The binder covers a patch of strands and adjoining loops on a cupin domain-containing protein from Actinomycetes, where prolines and other nonpolar side chains lie beside charged groups. All structures and outcomes here are computed, and none has been checked by experiment.

Target: MTHHVIRRAADATFAVPPQLPYGSTGFTRRTVVDEEDGSVHTGFGVCELTPDGAIGAHVHSYEESFHLLAGTVILDTPEGSYLLEEGDYGLLPTGVPHAWRGAGDTAARWADMLAPV

Starting antibody Fv: VH: DVQLQESGPSLVKPSQTLSLTCSVTGDSITNDEWSWIRKFPGNRLEYMGYVESETFIVYNPSLKSRISITRDTSKNQYYLDLNSVTTEDTATYYCANLNKPYWGQGTLVTVSA VL: DIVLTQSPATLSVTPGNSVSLSCRASQSVYKFLHWYQQKSHESPRLLIKAATTLLSGIPSRFSGSGSGTDFTLSINSVETEDFGMYFCQQYLTIHLTFGGGTKLEIK

A model of the two together, with the target as the first chain:
Amino acid sequence: MTHHVIRRAADATFAVPPQLPYGSTGFTRRTVVDEEDGSVHTGFGVCELTPDGAIGAHVHSYEESFHLLAGTVILDTPEGSYLLEEGDYGLLPTGVPHAWRGAGDTAARWADMLAPV
Amino acid sequence: DVQLQESGPSLVKPSQTLSLTCSVTGDSITNDEWSWIRKFPGNRLEYMGYVESETFIVYNPSLKSRISITRDTSKNQYYLDLNSVTTEDTATYYCANLNKPYWGQGTLVTVSA
Amino acid sequence: DIVLTQSPATLSVTPGNSVSLSCRASQSVYKFLHWYQQKSHESPRLLIKAATTLLSGIPSRFSGSGSGTDFTLSINSVETEDFGMYFCQQYLTIHLTFGGGTKLEIK
Repeated sequence: MTHHVIRRAADATFAVPPQLPYGSTGFTRRTVVDEEDGSVHTGFGVCELTPDGAIGAHVHSYEESFHLLAGTVILDTPEGSYLLEEGDYGLLPTGVPHAWRGAGDTAARWADMLAPV
Repeated sequence: DVQLQESGPSLVKPSQTLSLTCSVTGDSITNDEWSWIRKFPGNRLEYMGYVESETFIVYNPSLKSRISITRDTSKNQYYLDLNSVTTEDTATYYCANLNKPYWGQGTLVTVSA
Repeated sequence: DIVLTQSPATLSVTPGNSVSLSCRASQSVYKFLHWYQQKSHESPRLLIKAATTLLSGIPSRFSGSGSGTDFTLSINSVETEDFGMYFCQQYLTIHLTFGGGTKLEIK
């Protein structure tokens, strides 16, 4: 990347990702910065999950950091489940299996930061 | 329609491994959560764990040292192995998918010398 | 582990009367609670999901209420086929737990 990138929230829309784990429903994501923008090391996006929605169990080769922006969501790992609320954050190291489940009465929204991409 | 059927021994001696098979017809076990639950004499239910994939398997922490849940997708079967059983493991064992839901008929396993 | 305490352990009722069964959680499980019925020699049957949602095919005399730590299963005008065991089950965590059960029996 040889030039900075600015995205305005008003100009972006959430879309269903083209590939999702089995059992995923009610999930959309807005990619803010990724390799298509020339990023070499990181990706950044905003996720939204409906109260009845889910992101099915999966594992990935990158680390994922996340920060809850609104609502509540449940993060499941083989070791346990974590109910996350606005302001909560964490890290999913490479190779940690996980899944997400909607909770509460309104859609959950969180930022995620991925490395390496 | 979908059918889950438990099979295995009805009598196991203490210190042996209890091994059960759940045969699933009408749906694929490749995805979703496929569980084992047991019901003790006295009607107490205990969730034992589930398998979703080779990388996502969940065990009840109280059983983790002696339980194994595995699957064979080519046979559409999944399995319970419970090591080092005692008479306190006498129960009716169910296979289930709690999300749909589907339940097997249950099989009584008695642990006795 | 999240402990679910059901009360009463046994409830005797004359058909036609209404009853309420209690399930209390050791910590908030939000609405992530199911109710099951199990008759003798049968597998459990899901009646109510997510504390309040009646499954298709379950008679409308069954209803669920509550959230957080206190939940109630109500049966309006109990029928003879309703006798058996009733269990609550939390699914807030993947380490699922069941309540100890309430036996509903004829008075």

Numbering runs sequentially along each chain. H: and L: mark the binder's heavy and light chains, and target residues have no prefix. Each variant is made from and compared with the reference, the best design so far, initially the starting Fv.

## Variant 1

H:N31K/H:F56I/L:I94L alters three loops. H:Asn31 in CDR-H1 touches Tyr22; H:Phe56 in CDR-H2 lies against Ala57, Thr77, Pro78, Pro97 and His98; L:Ile94 in CDR-L3 meets Asp76, Pro78, Gly80 and Ser81. The modelled interface deteriorates sharply. No reliable pose emerges, so there are no new contacts to explain why.

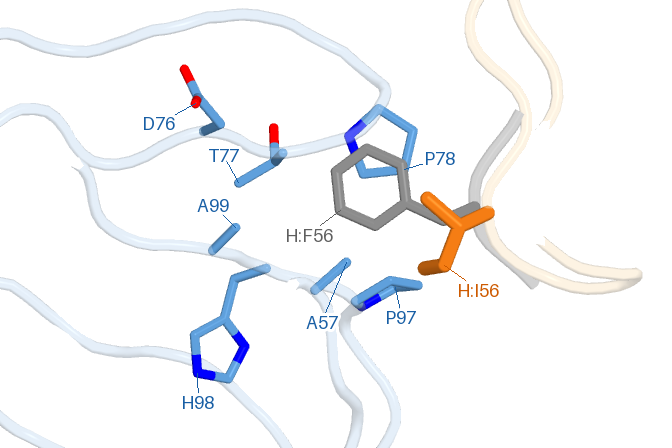
H:F56I overlaid on the reference pose, with the old side chain gray, the new one orange, and target residues including Ala57, Pro78 and Pro97 blue. Only one of the repeated predictions is pictured each time, with dashes for its possible hydrogen bonds; some don't hold up in repeat predictions, and the text doesn't count them.

## Variant 2

H:F56I/L:Y30W/L:T93R replaces the same phenylalanine, along with L:Tyr30 (CDR-L1) on Leu83 and L:Thr93 (CDR-L3) on Ser81. Again the modelled interface deteriorates greatly. The binder cannot be placed confidently; ring loss or added light-chain bulk could be responsible.

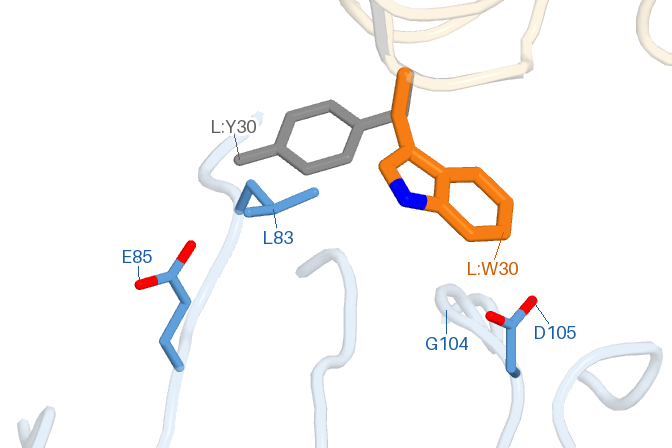
L:Y30W overlaid on the reference pose near Leu83 and Glu85.

## Variant 3

H:D32F/H:F56L changes H:Asp32, which touches Tyr22, and the ring beside Pro78 and Pro97. The modelled interface deteriorates severely, leaving the pose uncertain. Aromatic faces stack well against prolines, which leucine may imitate poorly.

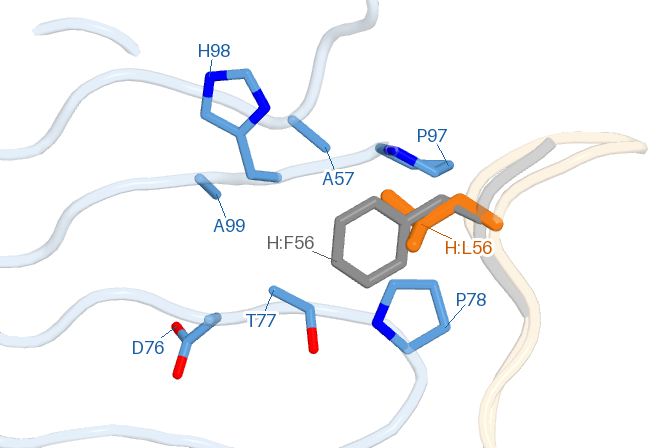
H:F56L overlaid on the reference pose near Pro78 and Pro97.

## Variant 4

H:F56N/L:T93P affects the contacts with those prolines and with Ser81. A large deterioration of the modelled interface follows, with no dependable pose. Asparagine offers little nonpolar surface, and proline may distort CDR-L3.

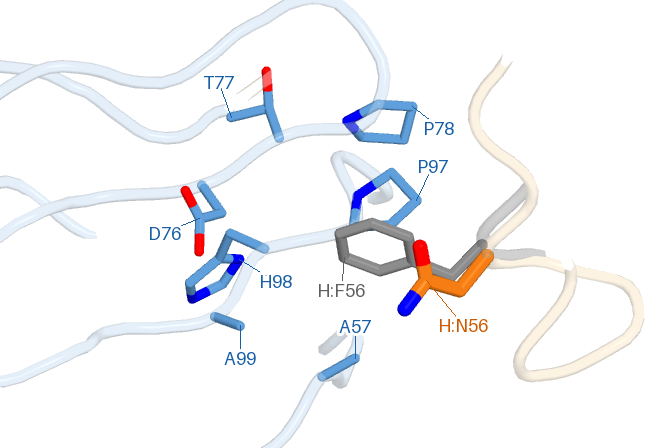
H:F56N overlaid on the reference pose near Ala57, Pro78 and His98.

## Variant 5

L:T93I/L:I94T swaps neighbors that lie against Ser81 and the stretch from Asp76 to Gly80. The modelled interface deteriorates markedly. Placement is unresolved, but the order of polar and nonpolar side chains may matter here.

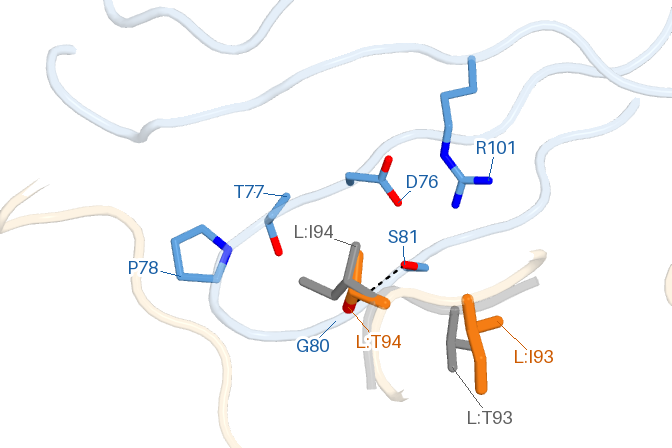
L:T93I/L:I94T beside Asp76, Gly80 and Ser81.

## Variant 6

H:F56I/L:Y30W/L:F32Y combines two earlier substitutions with a hydroxyl on L:Phe32, which contacts Ile74 and Ala103. The modelled interface deteriorates steeply, and no trustworthy pose remains. The hydroxyl might suit those nonpolar partners poorly, though its effect cannot be separated.

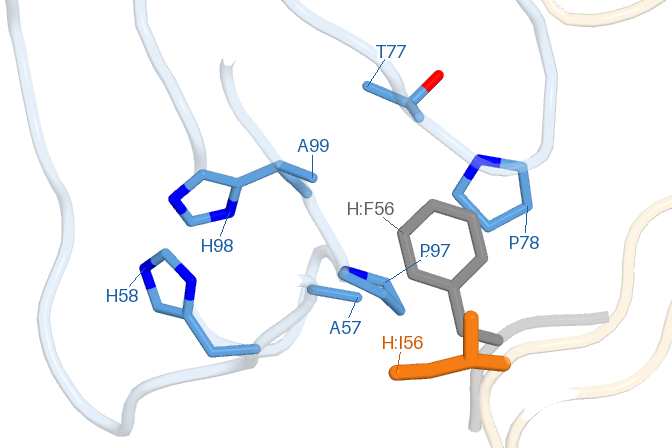
H:F56I overlaid on the reference pose near Thr77, Pro78 and Pro97.

## Variant 7

H:F56Q/L:L92F changes the proline-facing ring and L:Leu92, whose backbone hydrogen-bonds to Arg101. Here too the modelled interface deteriorates greatly. Without a settled pose, a mismatch between polar glutamine and the prolines is only a guess.

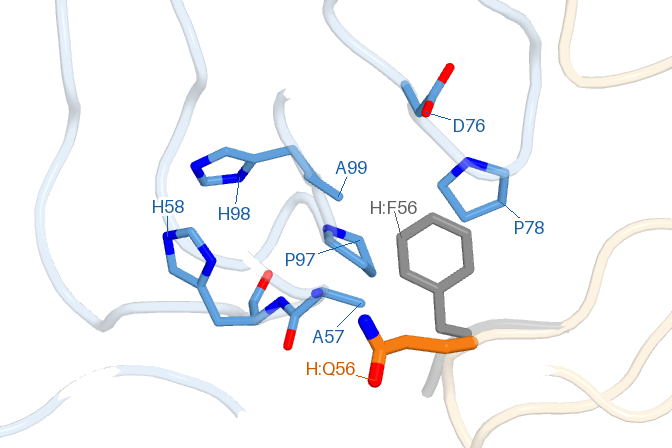
H:F56Q overlaid on the reference pose near Pro78, Pro97 and His98.

## Variant 8

H:N31G/L:Y30R replaces residues resting on Tyr22 and Leu83, respectively. The modelled interface deteriorates sharply, and the binder's position becomes unclear. Glycine may loosen CDR-H1, while arginine may cover Leu83 less well than tyrosine.

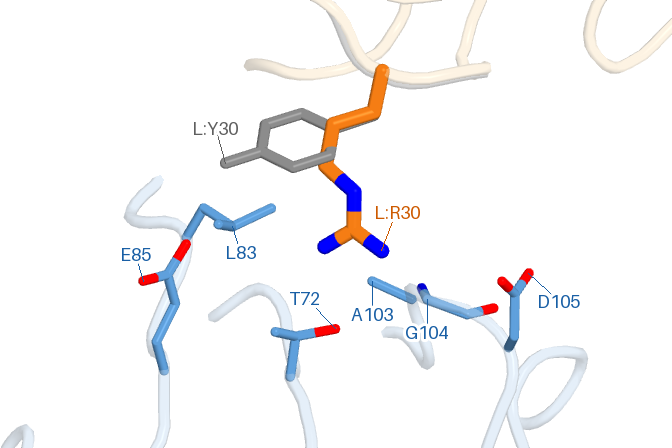
L:Y30R overlaid on the reference pose near Leu83 and Glu85.

## Variant 9

H:N31S/L:Y91D/L:I94V shrinks the asparagine on Tyr22, the tyrosine whose backbone bonds to Arg101, and the isoleucine beside Asp76, Pro78 and Gly80. The modelled interface improves, and this becomes the reference.

H:Ser31 still touches Tyr22, and L:Asp91 keeps the backbone bond. L:Val94 leaves Pro78 but retains Asp76, Gly80 and its backbone bond to Ser81. Elsewhere H:Val58 reaches Pro78 and H:Phe56 reaches Asp76, while H:Lys64 loses its salt bridge to Glu79. Negative charge near Arg101 may help, or the smaller valine may let the heavy chain settle closer.

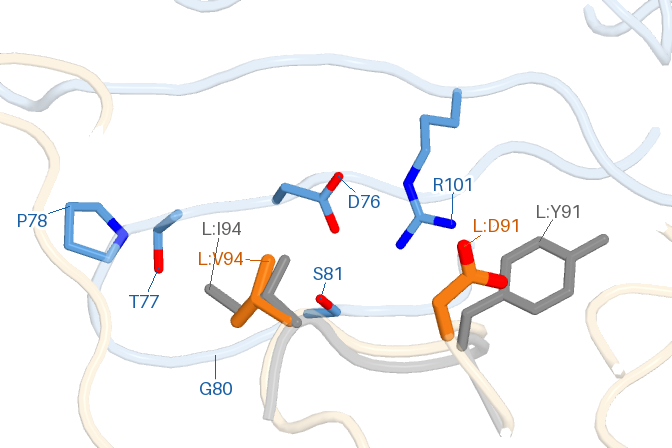
L:Y91D/L:I94V beside Asp76, Ser81 and Arg101.

## Variant 10

H:E33R/H:S53T changes residues in CDR-H1 and CDR-H2 that have no consistent target contact. The modelled interface improves, so both substitutions carry forward.

H:Arg33 forms a salt bridge with Asp76, though it also approaches the positive Arg101, and H:Thr53 meets Ala57. H:Thr30 now touches Tyr22 and H:Glu52 hydrogen-bonds to the Ala57 backbone, while L:Lys31 loses a salt bridge to the target's Asp52. The new charge pair and closer fit around Ala57 plausibly outweigh the costs.

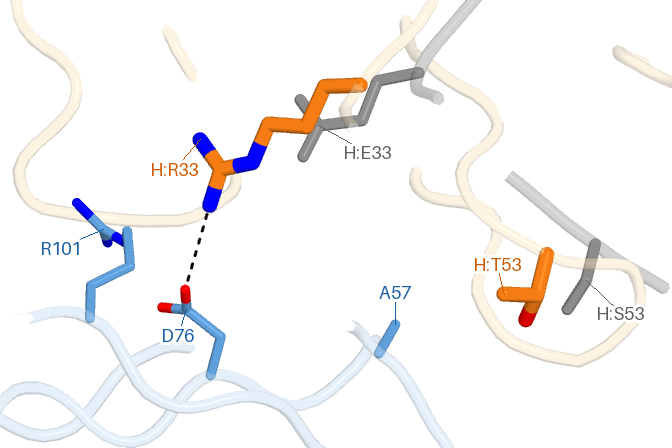
H:E33R/H:S53T with Ala57, Asp76 and Arg101.

## Variant 11

H:S31T/H:F56L revisits the serine on Tyr22 and the ring against the prolines. The modelled interface deteriorates severely. H:Thr31 keeps Tyr22, but H:Leu56 loses Asp76, Thr77 and His98. The H:Thr30 contact and H:Glu52 hydrogen bond also disappear, suggesting that poorer filling here unsettles nearby interactions.

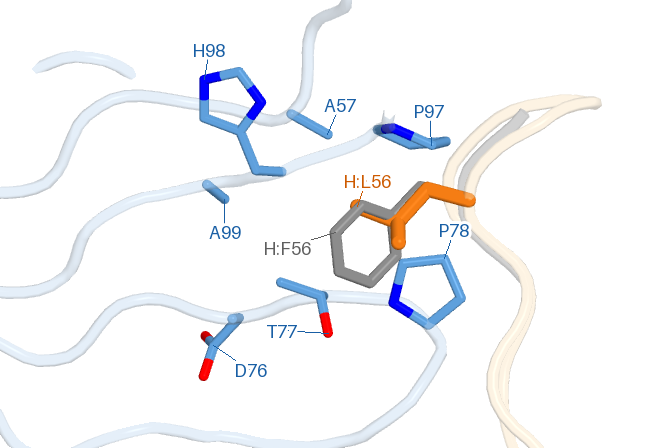
H:F56L with Asp76, Thr77, Pro78 and His98.

## Variant 12

H:T53N/H:F56Y/L:D91Y changes the threonine on Ala57, adds a hydroxyl to the proline-facing ring and restores tyrosine beside Arg101. The result is a large deterioration of the modelled interface, with no credible pose. An aromatic ring at H:56 is apparently no guarantee, although any of the three substitutions could be responsible.

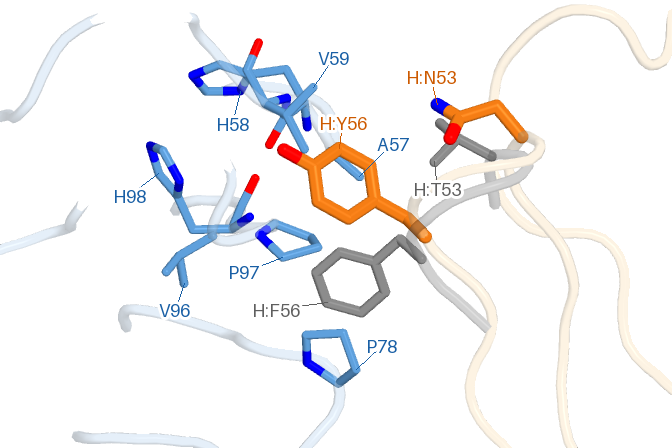
H:T53N/H:F56Y overlaid on the reference pose near Ala57, Val59 and Pro97.

## Variant 13

H:T30I/L:H95F replaces a threonine on Tyr22 and a CDR-L3 histidine that only grazes Pro78 and Glu79. The modelled interface improves, making this the reference. H:Ile30 keeps Tyr22, L:Phe95 rests against Glu79, and H:Thr55 gains Pro97. Both new side chains are more hydrophobic, which may suit the Tyr22 ring and the methylene groups of Glu79.

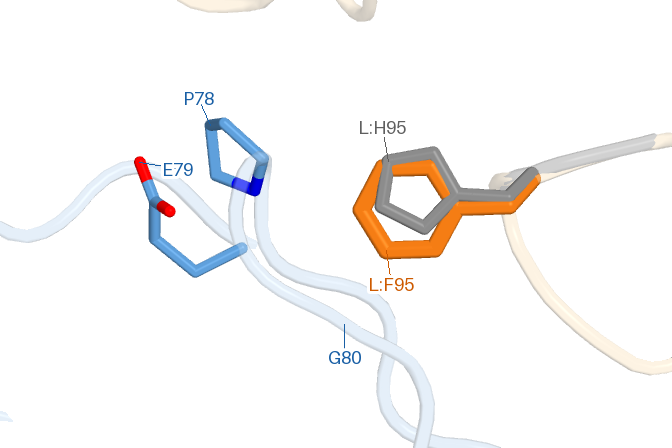
L:H95F beside Pro78, Glu79 and Gly80.

## Variant 14

H:S31I/H:T53V removes hydroxyls from residues touching Tyr22 and Ala57. The modelled interface deteriorates. H:Ile31 merely brushes Tyr22 and Gly23, H:Val53 keeps Ala57, and H:Thr55 loses Pro97. Isoleucine may be too bulky here, or the hydroxyls may support the loop shapes.

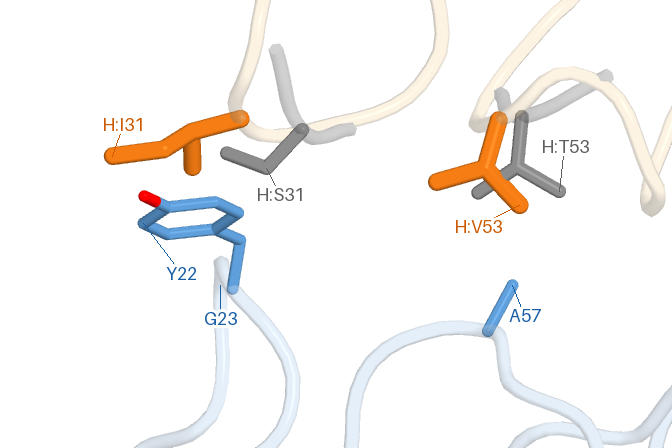
H:S31I/H:T53V with Tyr22, Gly23 and Ala57.

## Variant 15

H:E52D/H:F56W shortens the glutamate bonded to the Ala57 backbone and enlarges the ring against the prolines. With this pair, the modelled interface deteriorates.

H:Asp52 scarcely reaches Ala57, while H:Trp56 keeps the old ring's partners and adds Ala99. H:Ile30, H:Thr53 and H:Thr55 lose their contacts, as H:Asp32 and H:Lys100 gain Tyr22 and L:Lys31 bonds to the Pro51 backbone. The shorter acid or larger ring probably shifts the binder.

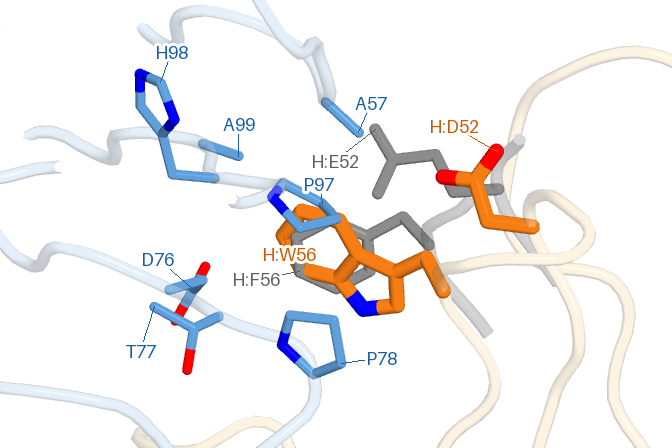
H:E52D/H:F56W near Ala57, Pro97 and Ala99.

## Variant 16

H:I30M/H:F56L changes the isoleucine on Tyr22 and the phenylalanine on the proline patch. The modelled interface deteriorates greatly. Yet H:Met30 keeps Tyr22 and H:Leu56 loses only Asp76, while H:Arg33 adds packing against Asp76 and L:Phe95 against Gly80. These contacts do not explain so large a decline.

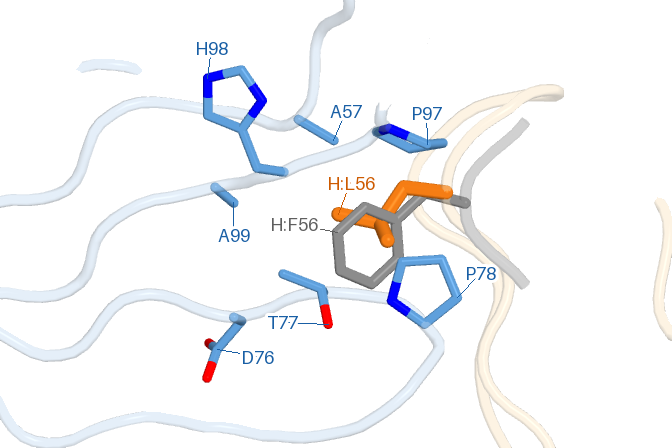
H:F56L near Ala57, Asp76 and Pro78.

## Variant 17

H:F56V/H:V58L alters two CDR-H2 residues that share Pro78. The modelled interface deteriorates sharply, with no convincing placement. Extra bulk at H:58 seemingly cannot replace the missing ring.

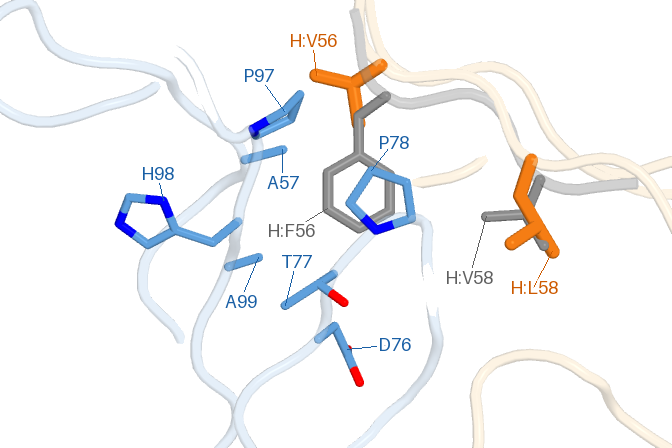
H:F56V/H:V58L around Pro78 and Pro97.

## Variant 18

H:R33Y/L:K31L replaces the arginine paired with Asp76 and a lysine that hydrogen-bonds to the Gly104 backbone. A severe deterioration of the modelled interface follows. The pose is uncertain, but lost polar contacts are a likely cause: tyrosine lacks the positive charge, and leucine's side chain cannot hydrogen-bond.

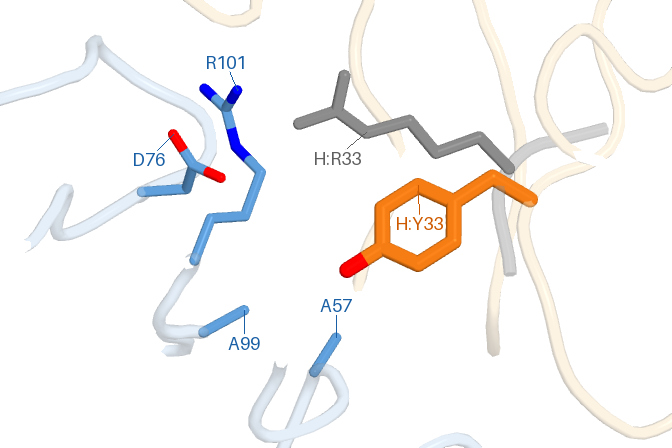
H:R33Y overlaid on the reference pose near Asp76 and Arg101.

## What the predictions favor

Variant 13 is the best design overall, with a modelled interface greatly improved over the start. It carries H:T30I/H:N31S/H:E33R/H:S53T and L:Y91D/L:I94V/L:H95F.

Final Fv: VH: DVQLQESGPSLVKPSQTLSLTCSVTGDSIISDRWSWIRKFPGNRLEYMGYVETETFIVYNPSLKSRISITRDTSKNQYYLDLNSVTTEDTATYYCANLNKPYWGQGTLVTVSA VL: DIVLTQSPATLSVTPGNSVSLSCRASQSVYKFLHWYQQKSHESPRLLIKAATTLLSGIPSRFSGSGSGTDFTLSINSVETEDFGMYFCQQDLTVFLTFGGGTKLEIK

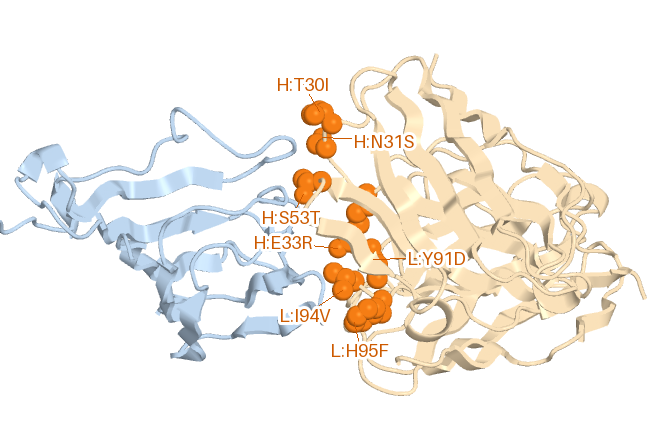
The final complex, with the target pale blue, the binder pale orange, and side chains that differ from the start as orange spheres.

The predictions favor phenylalanine at H:56, against Ala57, Pro78, Pro97 and their neighbors. Every variant replacing it fares worse, whether with an aliphatic, polar or other aromatic side chain. Around it, they favor arginine at H:33 for Asp76, glutamate at H:52 to reach the Ala57 backbone, and compact H:Thr53, H:Thr55 and H:Val58. Hydrophobic H:Ile30 and small H:Ser31 cover Tyr22.

On the light chain, the favored design places aromatic L:Tyr30 on Leu83 and L:Phe32 on Ile74 and Ala103, with L:Lys31 bonding to Gly104. CDR-L3 supplies backbone hydrogen bonds to Arg101 and Ser81, with aspartate at L:91, a small hydrophobe at L:94 and phenylalanine at L:95.

The predictions argue against replacing H:Phe56, removing the H:Arg33 and L:Lys31 charges together, enlarging H:Ser31, or exchanging L:Tyr30 for arginine or tryptophan. No substitution is tested alone, so each preference is inferred from combinations.